# Mutating a minibinder against a DUF4365 protein

The target is a DUF4365 domain-containing protein from Fructilactobacillus cliffordii.

Target sequence: MTKTNDTRDLERRLWNYTHSGVGHAYGCFEVTIGVSVYNSKRQIVDFLSYYKNDFRAYEIKVTLADLNSKNSLSLVGDFNYLVLTKELWDKIEKMKQKPEALFYAGVMIPKDDDTLQCVRKSGHPTVTFGKKALLMESMVRSMDRELNKTYREKMYDEI

Starting binder: MSEKEEKKEERKKAINEQMKPANKIFDEAMSLISELKLMAKENNDEELLKIAERLKKRMQKRMEKVMKYLKEAMEKLS

Modelled complex:
């Protein structure tokens, strides 16, 4: 499935947000977390960042249908966020019955400086030492996969 | 410049632009591996330290392979 322009815009803003702050967060898109004693099902996190012992998981949603789908949220981090377009958030704010996802995650939306702003705080669930180790290993393995994709594209690239 | 030479120059530029993201991914991965080693040492977790060392070697080999392919692709355009 081809990414939309809204999705690409939110991804760019998310990268800028995590890498332009007070510190230098480490981050990776599309982090696969396998089944283990610390994780009961395979999950793919849209973006996972690490800064000063805190993992932040981000899930990008551009339609209400996608937001309301079951299993749409990983919830693996010390903090967990939905990343929404402003248009989708404005629609949600007018709804009488809010999407269930808002009970589990905070919300980030575009800011006028090509980054994001937090409009709903995340909870702070406990993430055990074993889970943190799994998350960090998962980020490295996903970065390895991304490097592999880089040179494969060059072998078959016709620009 | 001919159409063939213009396509060749565009491809060289694309290869060079891919080196920057590869270096960034590698540097972040190596930083995370260093954090994982620190976690392992602070908790006296020898199995986690072994995992971190294997990830380090795997990432180093991955980056060597990536740089080799990018260098070879550039040399073919010479």
């Amino acid at each position: 499935m081809t990414k939309t322009n809204d999705t690409r815009d939110l991804e760019r803003r998310l990268w800028n947000y995590t890498h332009s702050g007070v510190g230098h967060a480490y981050g990776c898109f599309e982090v696969t977390i396998g089944v283990s004693v610390y994780n009961s099902k395979r999950q793919i996190v849209d973006f996972l960042s690490y800064y000063k012992n805190d993992f932040r998981a981000y899930e990008i949603k551009v339609t209400l249908a996608d937001l309301n789908s079951k299993n749409s949220l990983s919830l693996v981090g010390d903090f967990n966020y939905l990343v929404l377009t402003k248009e989708l958030w404005d629609k949600i704010e007018k709804m009488k019955q809010k999407p269930e996802a808002l009970f589990y995650a905070g919300v980030m939306i575009p800011k006028d400086d090509d980054t994001l702003q937090c409009v709903r705080k995340s909870g702070h669930p406990t993430v055990t030492f074993g889970k943190k180790a799994l998350l960090m290993e998962s980020m490295v393995r996903s970065m390895d996969r991304e490097l592999n994709k880089t040179y494969r594209e060059k072998m078959y690239d016709e620009i | 410049m001919s159409e063939k030479e213009e396509k060749k120059e565009e491809r060289k530029k694309a290869i060079n632009e891919q080196m920057k993201p590869a270096n960034k991914i590698f540097d972040e991965a190596m930083s995370l591996i260093s954090e994982l080693k620190l976690m392992a040492k602070e908790n006296n977790d020898e199995e986690l330290l072994k995992i971190a060392e294997r990830l380090k070697k795997r990432m180093q080999k991955r980056m060597e392979k990536v740089m080799k392919y990018l260098k070879e692709a550039m040399e073919k355009l010479s």

Every structure and outcome here is a computed prediction, not a measurement.

## Round 1: Leu32His+Met39Arg+Met59Leu+Arg62Met

My read on Leu32His+Met39Arg+Met59Leu+Arg62Met is a large loss in predicted affinity. The variant has no reliable pose, so we only have the old contacts. On the binder's first helix, Leu32 sits among target Tyr26, Tyr50, Met136, Met139, Val140 and Met143, with Met39 near target Phe129. On the second, Met59 and Arg62 meet target Asp144. I suspect polar groups suit the first helix's greasy sites poorly, but no mutation is isolated.

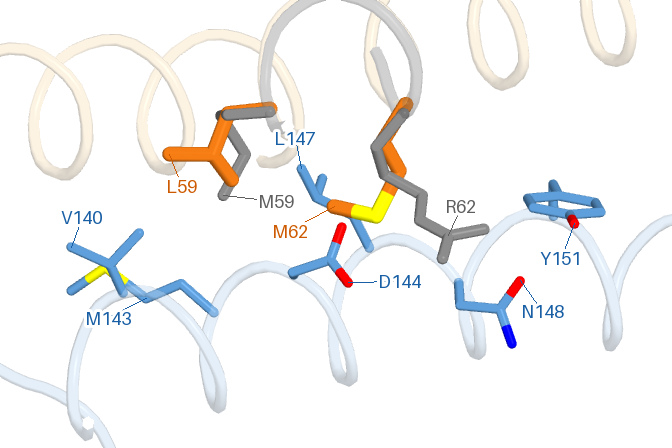
Arg62Met and Met59Leu, laid onto the earlier pose near target Met143, Asp144 and Leu147, with old side chains gray, new ones orange and target residues blue. Here and below, any dashes link polar atoms that lie close in one sampled model; some don't hold up in repeat predictions, and the text doesn't count them.

## Round 2: Ala29Glu+Arg62Ser

Ala29Glu+Arg62Ser seems to diminish predicted affinity sharply, leaving no trustworthy pose. Binder Ala29 rests on target Met143, an awkward neighbor for a carboxylate. Serine is probably too short to replace Arg62, which reaches target Asp144, Leu147 and Asn148. Either could be responsible.

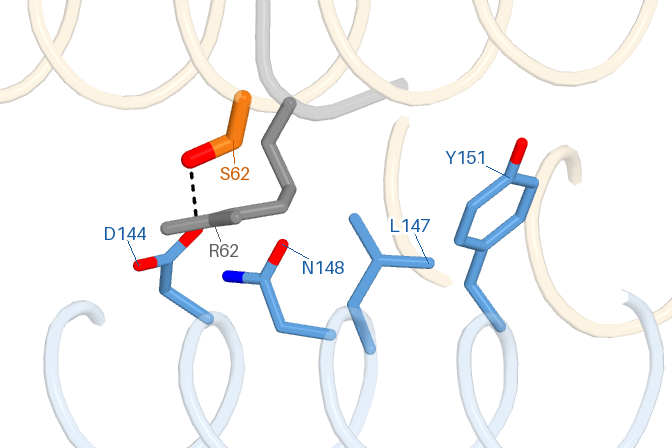
Arg62Ser near target Asp144, Leu147, Asn148 and Tyr151.

## Round 3: Pro21Tyr+Ile25Val+Ser31His+Leu70Tyr

Relative to the starting binder, Pro21Tyr+Ile25Val+Ser31His+Leu70Tyr strengthens the predicted association, and it becomes the working design. Where proline made no steady contact, binder Tyr21 lies against target Trp15 and hydrogen-bonds to Glu146. Val25 gives up target Glu146 but keeps Met143 and Leu147, His31 adds a hydrogen bond to target Tyr26, and position 70 stays unengaged. Binder Arg11 also picks up a salt bridge to target Asp157. Tyr21 is an attractive explanation, though the credit belongs to the set.

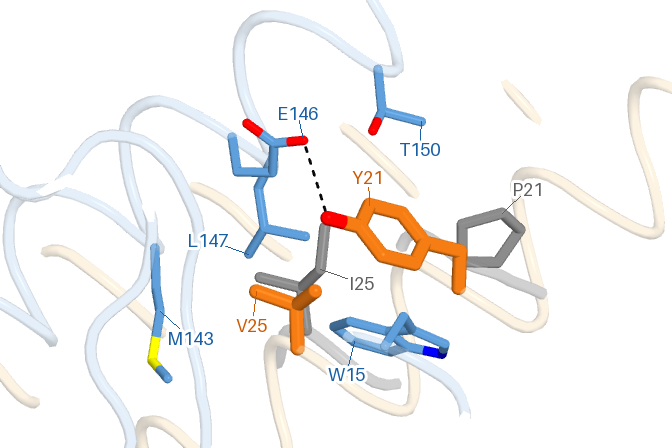
Ile25Val and Pro21Tyr with target Trp15, Met143, Glu146 and Leu147.

## Round 4: Ala29Tyr+Leu32Lys

Against the working design, Ala29Tyr+Leu32Lys makes the modelled interaction much weaker. No dependable pose emerges. Both binder positions face target Met143, so I infer that tyrosine crowds a space sized for alanine, that lysine buries a charge in the hydrophobic patch, or both.

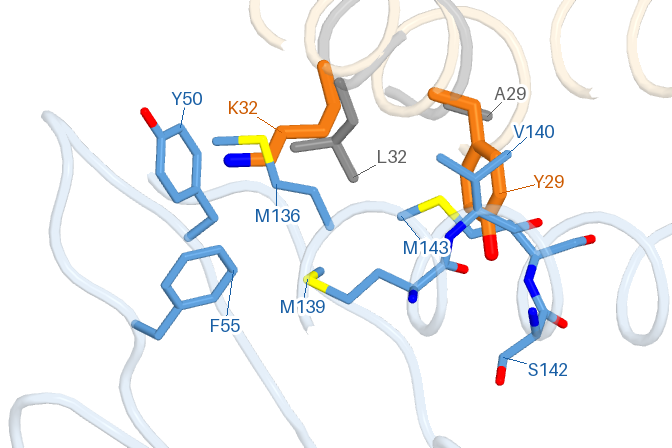
Leu32Lys and Ala29Tyr, laid onto the earlier pose by target Tyr50, Met139, Val140 and Met143.

## Round 5: Val25Asn+Met59Gly

The likely effect of Val25Asn+Met59Gly is much weaker predicted binding. Binder Asn25 hydrogen-bonds to the backbone of target Met143 but loses Leu147. Gly59 only grazes the target, where methionine lay across Met143 and Asp144. The binder's Arg11 salt bridge and Tyr21 hydrogen bond also go. A new polar contact apparently cannot pay for lost packing, and glycine may loosen the helix too.

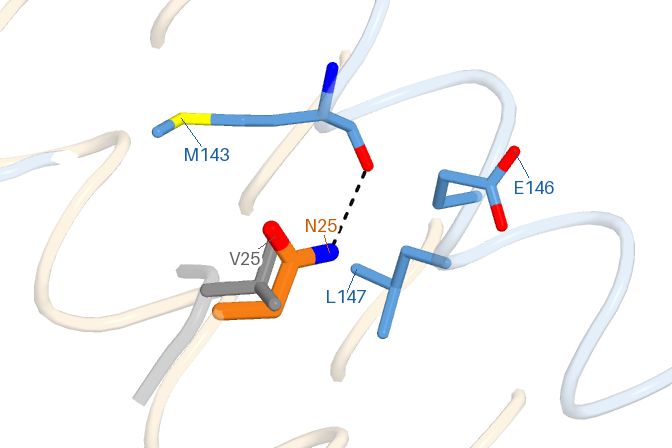
Val25Asn beside target Met143, Glu146 and Leu147.

## Round 6: Lys20Pro+Leu32Ile

I read Lys20Pro+Leu32Ile as making no real difference to predicted affinity, and it is not kept. Binder position 20 has no steady contact as either residue. Ile32 stays in the hydrophobic patch, trading target Tyr50 for Met136, as one might expect from an equally greasy isomer.

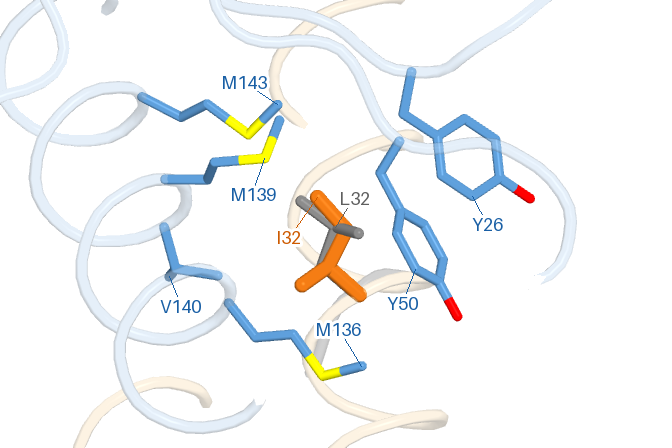
Leu32Ile among target Tyr26, Tyr50, Met136, Met139, Val140 and Met143.

## Round 7: Leu36Arg+Ile51Gln+Arg58Gln+Met59Ala

Leu36Arg+Ile51Gln+Arg58Gln+Met59Ala appears to cut predicted affinity severely, and the model finds no convincing pose. Binder Leu36 normally covers target Ala133 and Met136, Ile51 leans on target Glu137, and Arg58 and Met59 meet target Asp144. Charging one nonpolar site while stripping hydrophobic surface from others is plausibly too much, but I cannot apportion the damage.

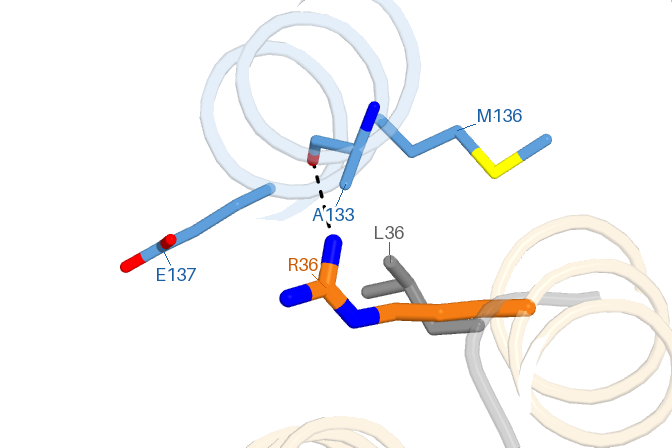
Leu36Arg near target Ala133, Met136 and Glu137.

## Round 8: Leu32Ile+Glu35Asp

Compared with the working design, Leu32Ile+Glu35Asp strengthens the modelled association, and both mutations are carried forward. Binder Ile32 now adds target Met136 while keeping Tyr50. Glu35 merely lay against target Tyr50 and Met136, whereas the shorter Asp35 leaves Met136 and hydrogen-bonds to Tyr50. Binder Met59 shifts from target Met143 to Val140 and Leu147, and the Arg11 salt bridge disappears. Round 6 included Ile32 without a gain, which points toward Asp35 or the pairing, although Lys20Pro clouds that comparison.

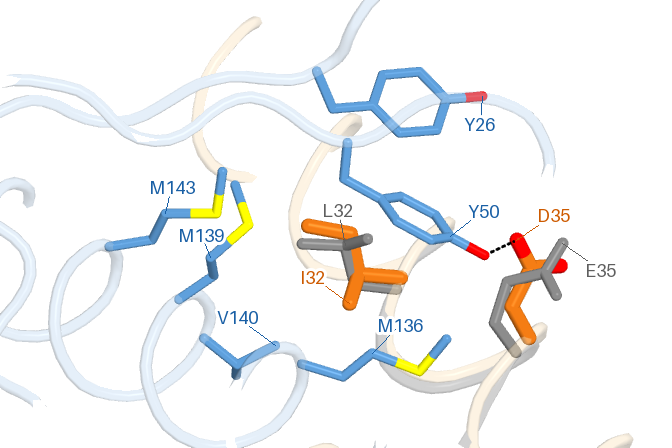
Leu32Ile and Glu35Asp with target Tyr26, Tyr50, Met136 and Val140.

## Round 9: Gln18Gly+Tyr21Leu+Glu28Asp+Ile33Arg

Gln18Gly+Tyr21Leu+Glu28Asp+Ile33Arg makes the predicted interaction weaker than the working design's. Binder Gly18 lets go of target Lys154, and Leu21 holds neither Trp15 nor Glu146. Asp28 stays on target Tyr26 but loses glutamate's hydrogen bonds to His19 and the Gly27 backbone, presumably for lack of reach. Arg33 only brushes target Val140, where isoleucine sat snugly. The cost may well be shared.

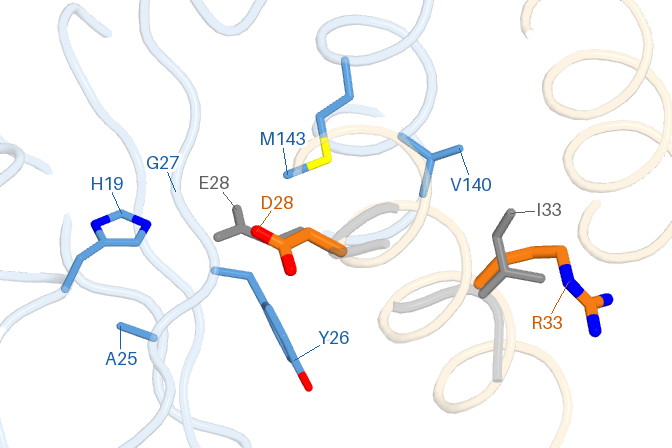
Glu28Asp and Ile33Arg with target His19, Tyr26, Gly27 and Val140.

## Round 10: Ala22Ser+Arg58Met

With Ala22Ser+Arg58Met, binding is expected to be neither stronger nor weaker, so the working design stands. Binder position 22 skims target Leu147 either way. Arg58 forms a salt bridge with target Asp144 but sits close to the like-charged Arg141. Methionine removes both attraction and repulsion and lies against those residues and Val140, perhaps an even trade.

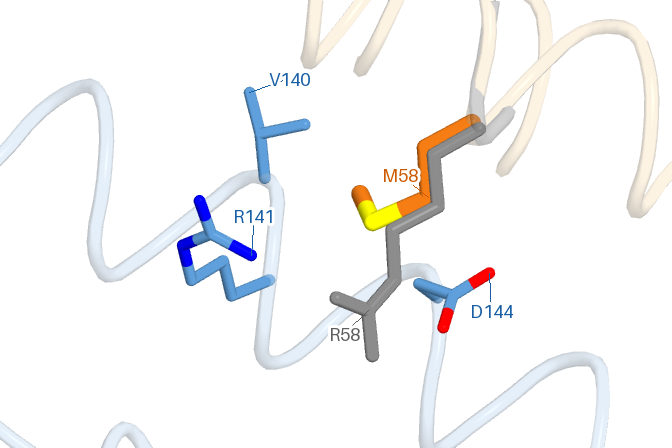
Arg58Met against target Val140, Arg141 and Asp144.

## Round 11: Gln18Ala+Asn43Arg

My read on Gln18Ala+Asn43Arg is probably no real change in predicted affinity, and neither is adopted. Binder Ala18 still touches target Lys154, and Arg43 still touches target Phe129. These peripheral sites seem undemanding, and new contacts from binder Val66 and Tyr70 to target Met155 bring no evident benefit.

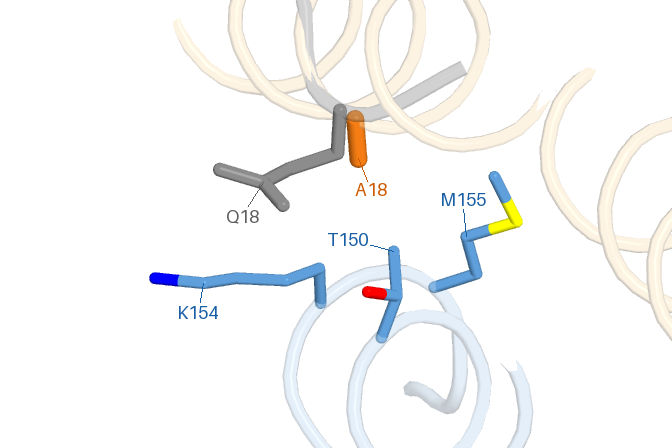
Gln18Ala near target Thr150, Lys154 and Met155.

## Round 12: Lys24Ile+Ala29Leu+Met59Lys+Arg62Tyr

Lys24Ile+Ala29Leu+Met59Lys+Arg62Tyr seems to diminish predicted affinity drastically. With no credible pose, I can only infer why. Binder Lys24 had rested on target Trp15 and His19. Leu29 adds bulk against target Met143, Lys59 brings charge toward Val140 and Leu147, and Tyr62 puts a rigid ring where a flexible chain followed the target helix. Each enlargement of Ala29 has accompanied a collapse, though never alone.

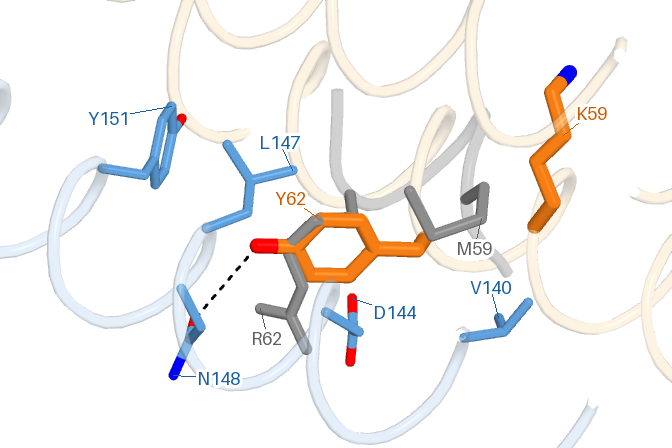
Arg62Tyr and Met59Lys near target Val140, Asp144, Leu147 and Asn148.

## Round 13: Tyr21His+Ile33Leu+Met39Pro+Asn43His

Relative to the working design, Tyr21His+Ile33Leu+Met39Pro+Asn43His weakens the computed association. Binder His21 retains target Trp15 and the hydrogen bond to Glu146, and Leu33 retains Val140. The larger change is farther along the helix: Pro39 keeps target Phe129 but abandons Ala133 and Met136, while His43 loses steady contact. Proline is my suspect, since it both shortens the side chain and disrupts helical hydrogen bonding.

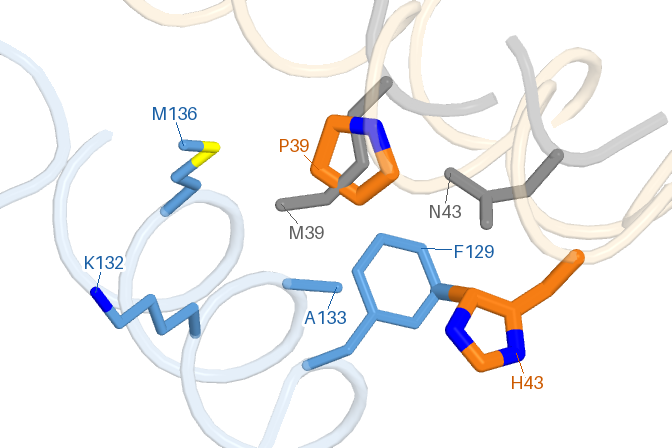
Met39Pro and Asn43His near target Phe129, Ala133 and Met136.

## Round 14: Lys24Tyr+Leu36Lys

Lys24Tyr+Leu36Lys also makes the predicted interaction weaker. Binder Tyr24 keeps target Trp15 and His19 and adds a hydrogen bond to the latter. Lys36 stays on target Met136 but swaps packing against Ala133 for a hydrogen bond to its backbone. Binder Ile51 loses target Glu137. The new bonds may not repay the cost of desolvating a charge at position 36, though Tyr24 could contribute to the loss.

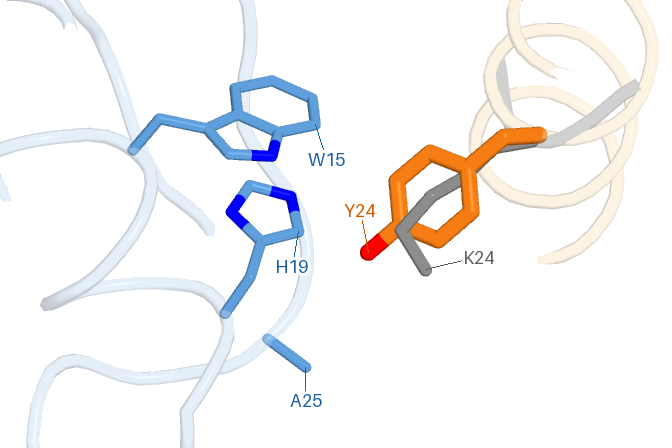
Lys24Tyr with target Trp15, His19 and Ala25.

## Round 15: Glu28Ile+Leu36Arg+Met59Ala+Arg62Gln

The likely result of Glu28Ile+Leu36Arg+Met59Ala+Arg62Gln is far weaker predicted binding, without a reliable pose. Isoleucine cannot make binder Glu28's hydrogen bonds to target His19 and Gly27, and Gln62 cannot form a salt bridge with target Asp144. Leu36Arg and Met59Ala recur from round 7, which casts suspicion on that pair without separating them.

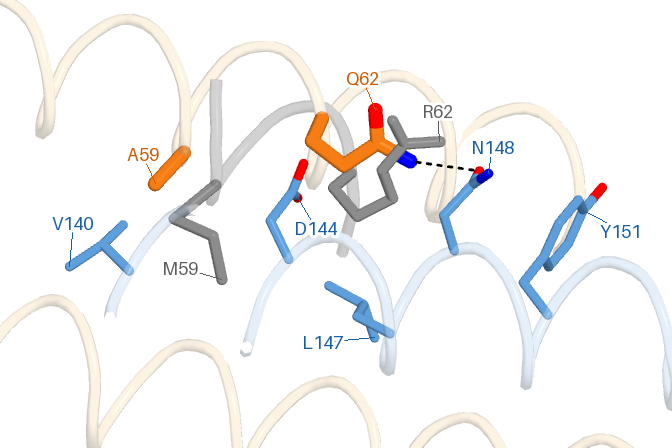
Arg62Gln and Met59Ala near target Val140, Asp144, Leu147 and Asn148.

## Round 16: Tyr69Leu+Glu72Arg

I read Tyr69Leu+Glu72Arg as leaving predicted affinity about the same, and it is set aside. Binder Leu69 keeps tyrosine's partners, target Tyr151 and Tyr156, and adds Met155. Position 72, previously unengaged, just grazes target Ile159 as arginine. This end of the second helix apparently needs no aromatic ring at 69.

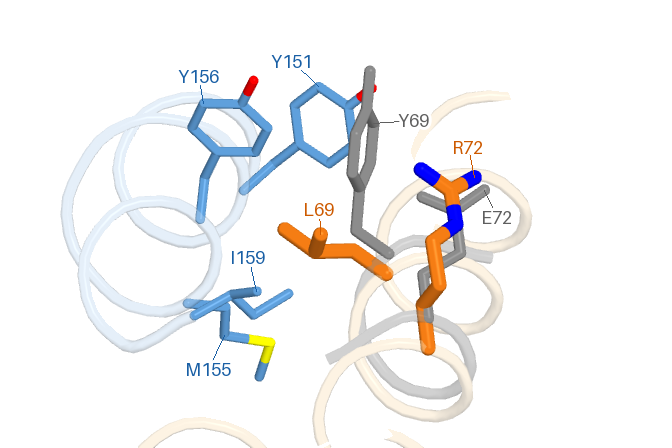
Tyr69Leu and Glu72Arg with target Tyr151, Met155, Tyr156 and Ile159.

## Round 17: Met19Arg+Arg62Met+Tyr69Ser+Lys76Phe

Met19Arg+Arg62Met+Tyr69Ser+Lys76Phe seems to lower predicted affinity greatly. Binder Met62 keeps target Leu147 and Asn148 but loses Asp144 and arginine's hydrogen bonds. Ser69 still touches target Tyr151 and Tyr156, Phe76 gains Ile159, and position 19 remains barely in reach of Met155. Binder Glu28 loses its bond to the target Gly27 backbone. These contacts do not clearly explain so large a drop.

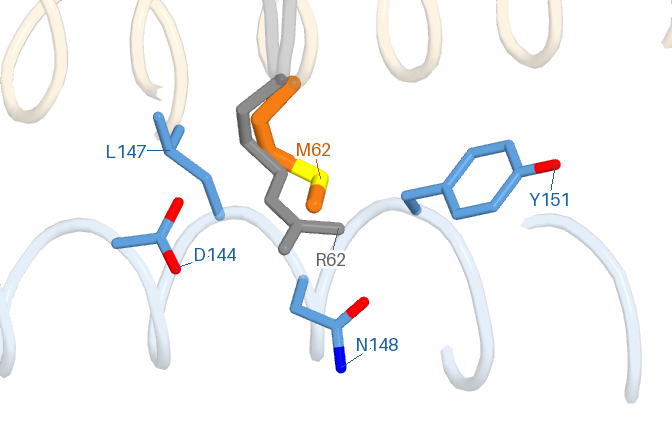
Arg62Met with target Asp144, Leu147, Asn148 and Tyr151.

## Round 18: Asn43Met+Tyr69Arg

Relative to the working design, Asn43Met+Tyr69Arg does not appreciably alter the predicted association, and it is not retained. Binder Met43 and its neighbor Met39 both lose target Phe129, suggesting that contact is dispensable. Arg69 lies along target Tyr151, Met155 and Tyr156, where its long chain can plausibly substitute for the ring.

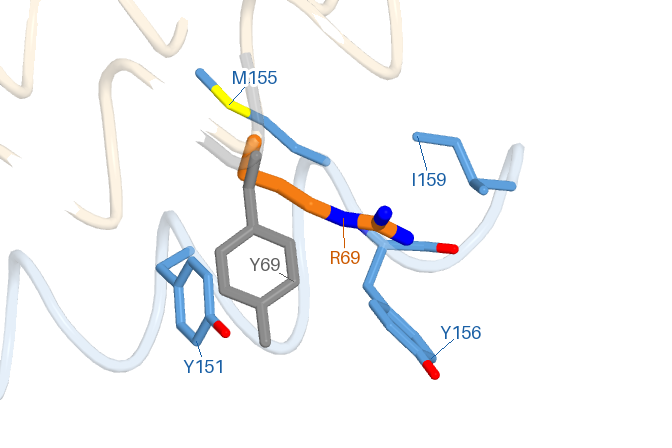
Tyr69Arg against target Tyr151, Met155 and Tyr156.

## Round 19: Glu46Lys+Arg54Ser+Arg58Met+Arg62Met

Glu46Lys+Arg54Ser+Arg58Met+Arg62Met makes the modelled interaction neither stronger nor weaker, so the working design stays. Binder positions 46 and 54 make no steady contact before or after. Met58 sits as in round 10, and Met62 lies along target Asp144, Leu147, Asn148 and Tyr151. Both salt bridges to Asp144 are gone at no evident cost, so long, well-packed side chains can apparently replace them. Arg62Met by itself is therefore an unconvincing explanation for rounds 1 and 17.

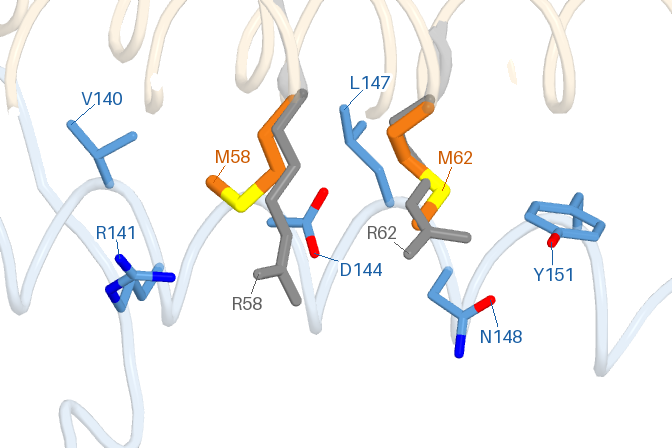
Arg62Met and Arg58Met along target Arg141, Asp144, Leu147, Asn148 and Tyr151.

## The final design

The best design is the one from round 8, carrying Pro21Tyr+Ile25Val+Ser31His+Leu32Ile+Glu35Asp+Leu70Tyr. It is predicted to bind better than the starting binder, with a confidently modelled interface.

Final binder: MSEKEEKKEERKKAINEQMKYANKVFDEAMHIISDLKLMAKENNDEELLKIAERLKKRMQKRMEKVMKYYKEAMEKLS

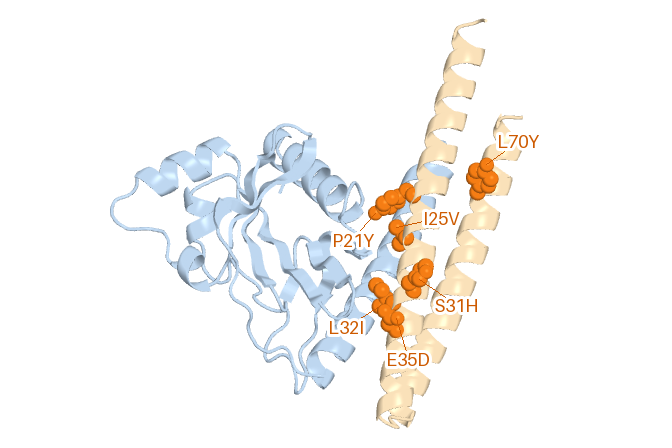
The whole final complex, with the target pale blue, the binder pale orange and side chains that differ from the start as orange spheres.

## What this target wants

The predictions favor a hydrophobic core against the target helix running from Ala133 to Leu147. On the binder, that means isoleucine or leucine at 32, a small alanine at 29, and nonpolar side chains such as Val25, Ile33, Leu36, Met39 and Met59.

Around that core, they favor hydrogen bonds of the right reach: binder Tyr21 to target Glu146 while resting on Trp15, Glu28 to target His19 and Gly27, and Asp35 to target Tyr50. Binder positions 58 and 62 suit long, flexible side chains, with methionine able to stand in for arginine. Positions 18, 43 and 69 tolerate variety.

They disfavor polar or charged residues at binder positions 25, 32 and 36, bulk at 29, shrinking or charging 59, and proline at 39. Because mutations always came in groups, each of these preferences is an inference from combinations.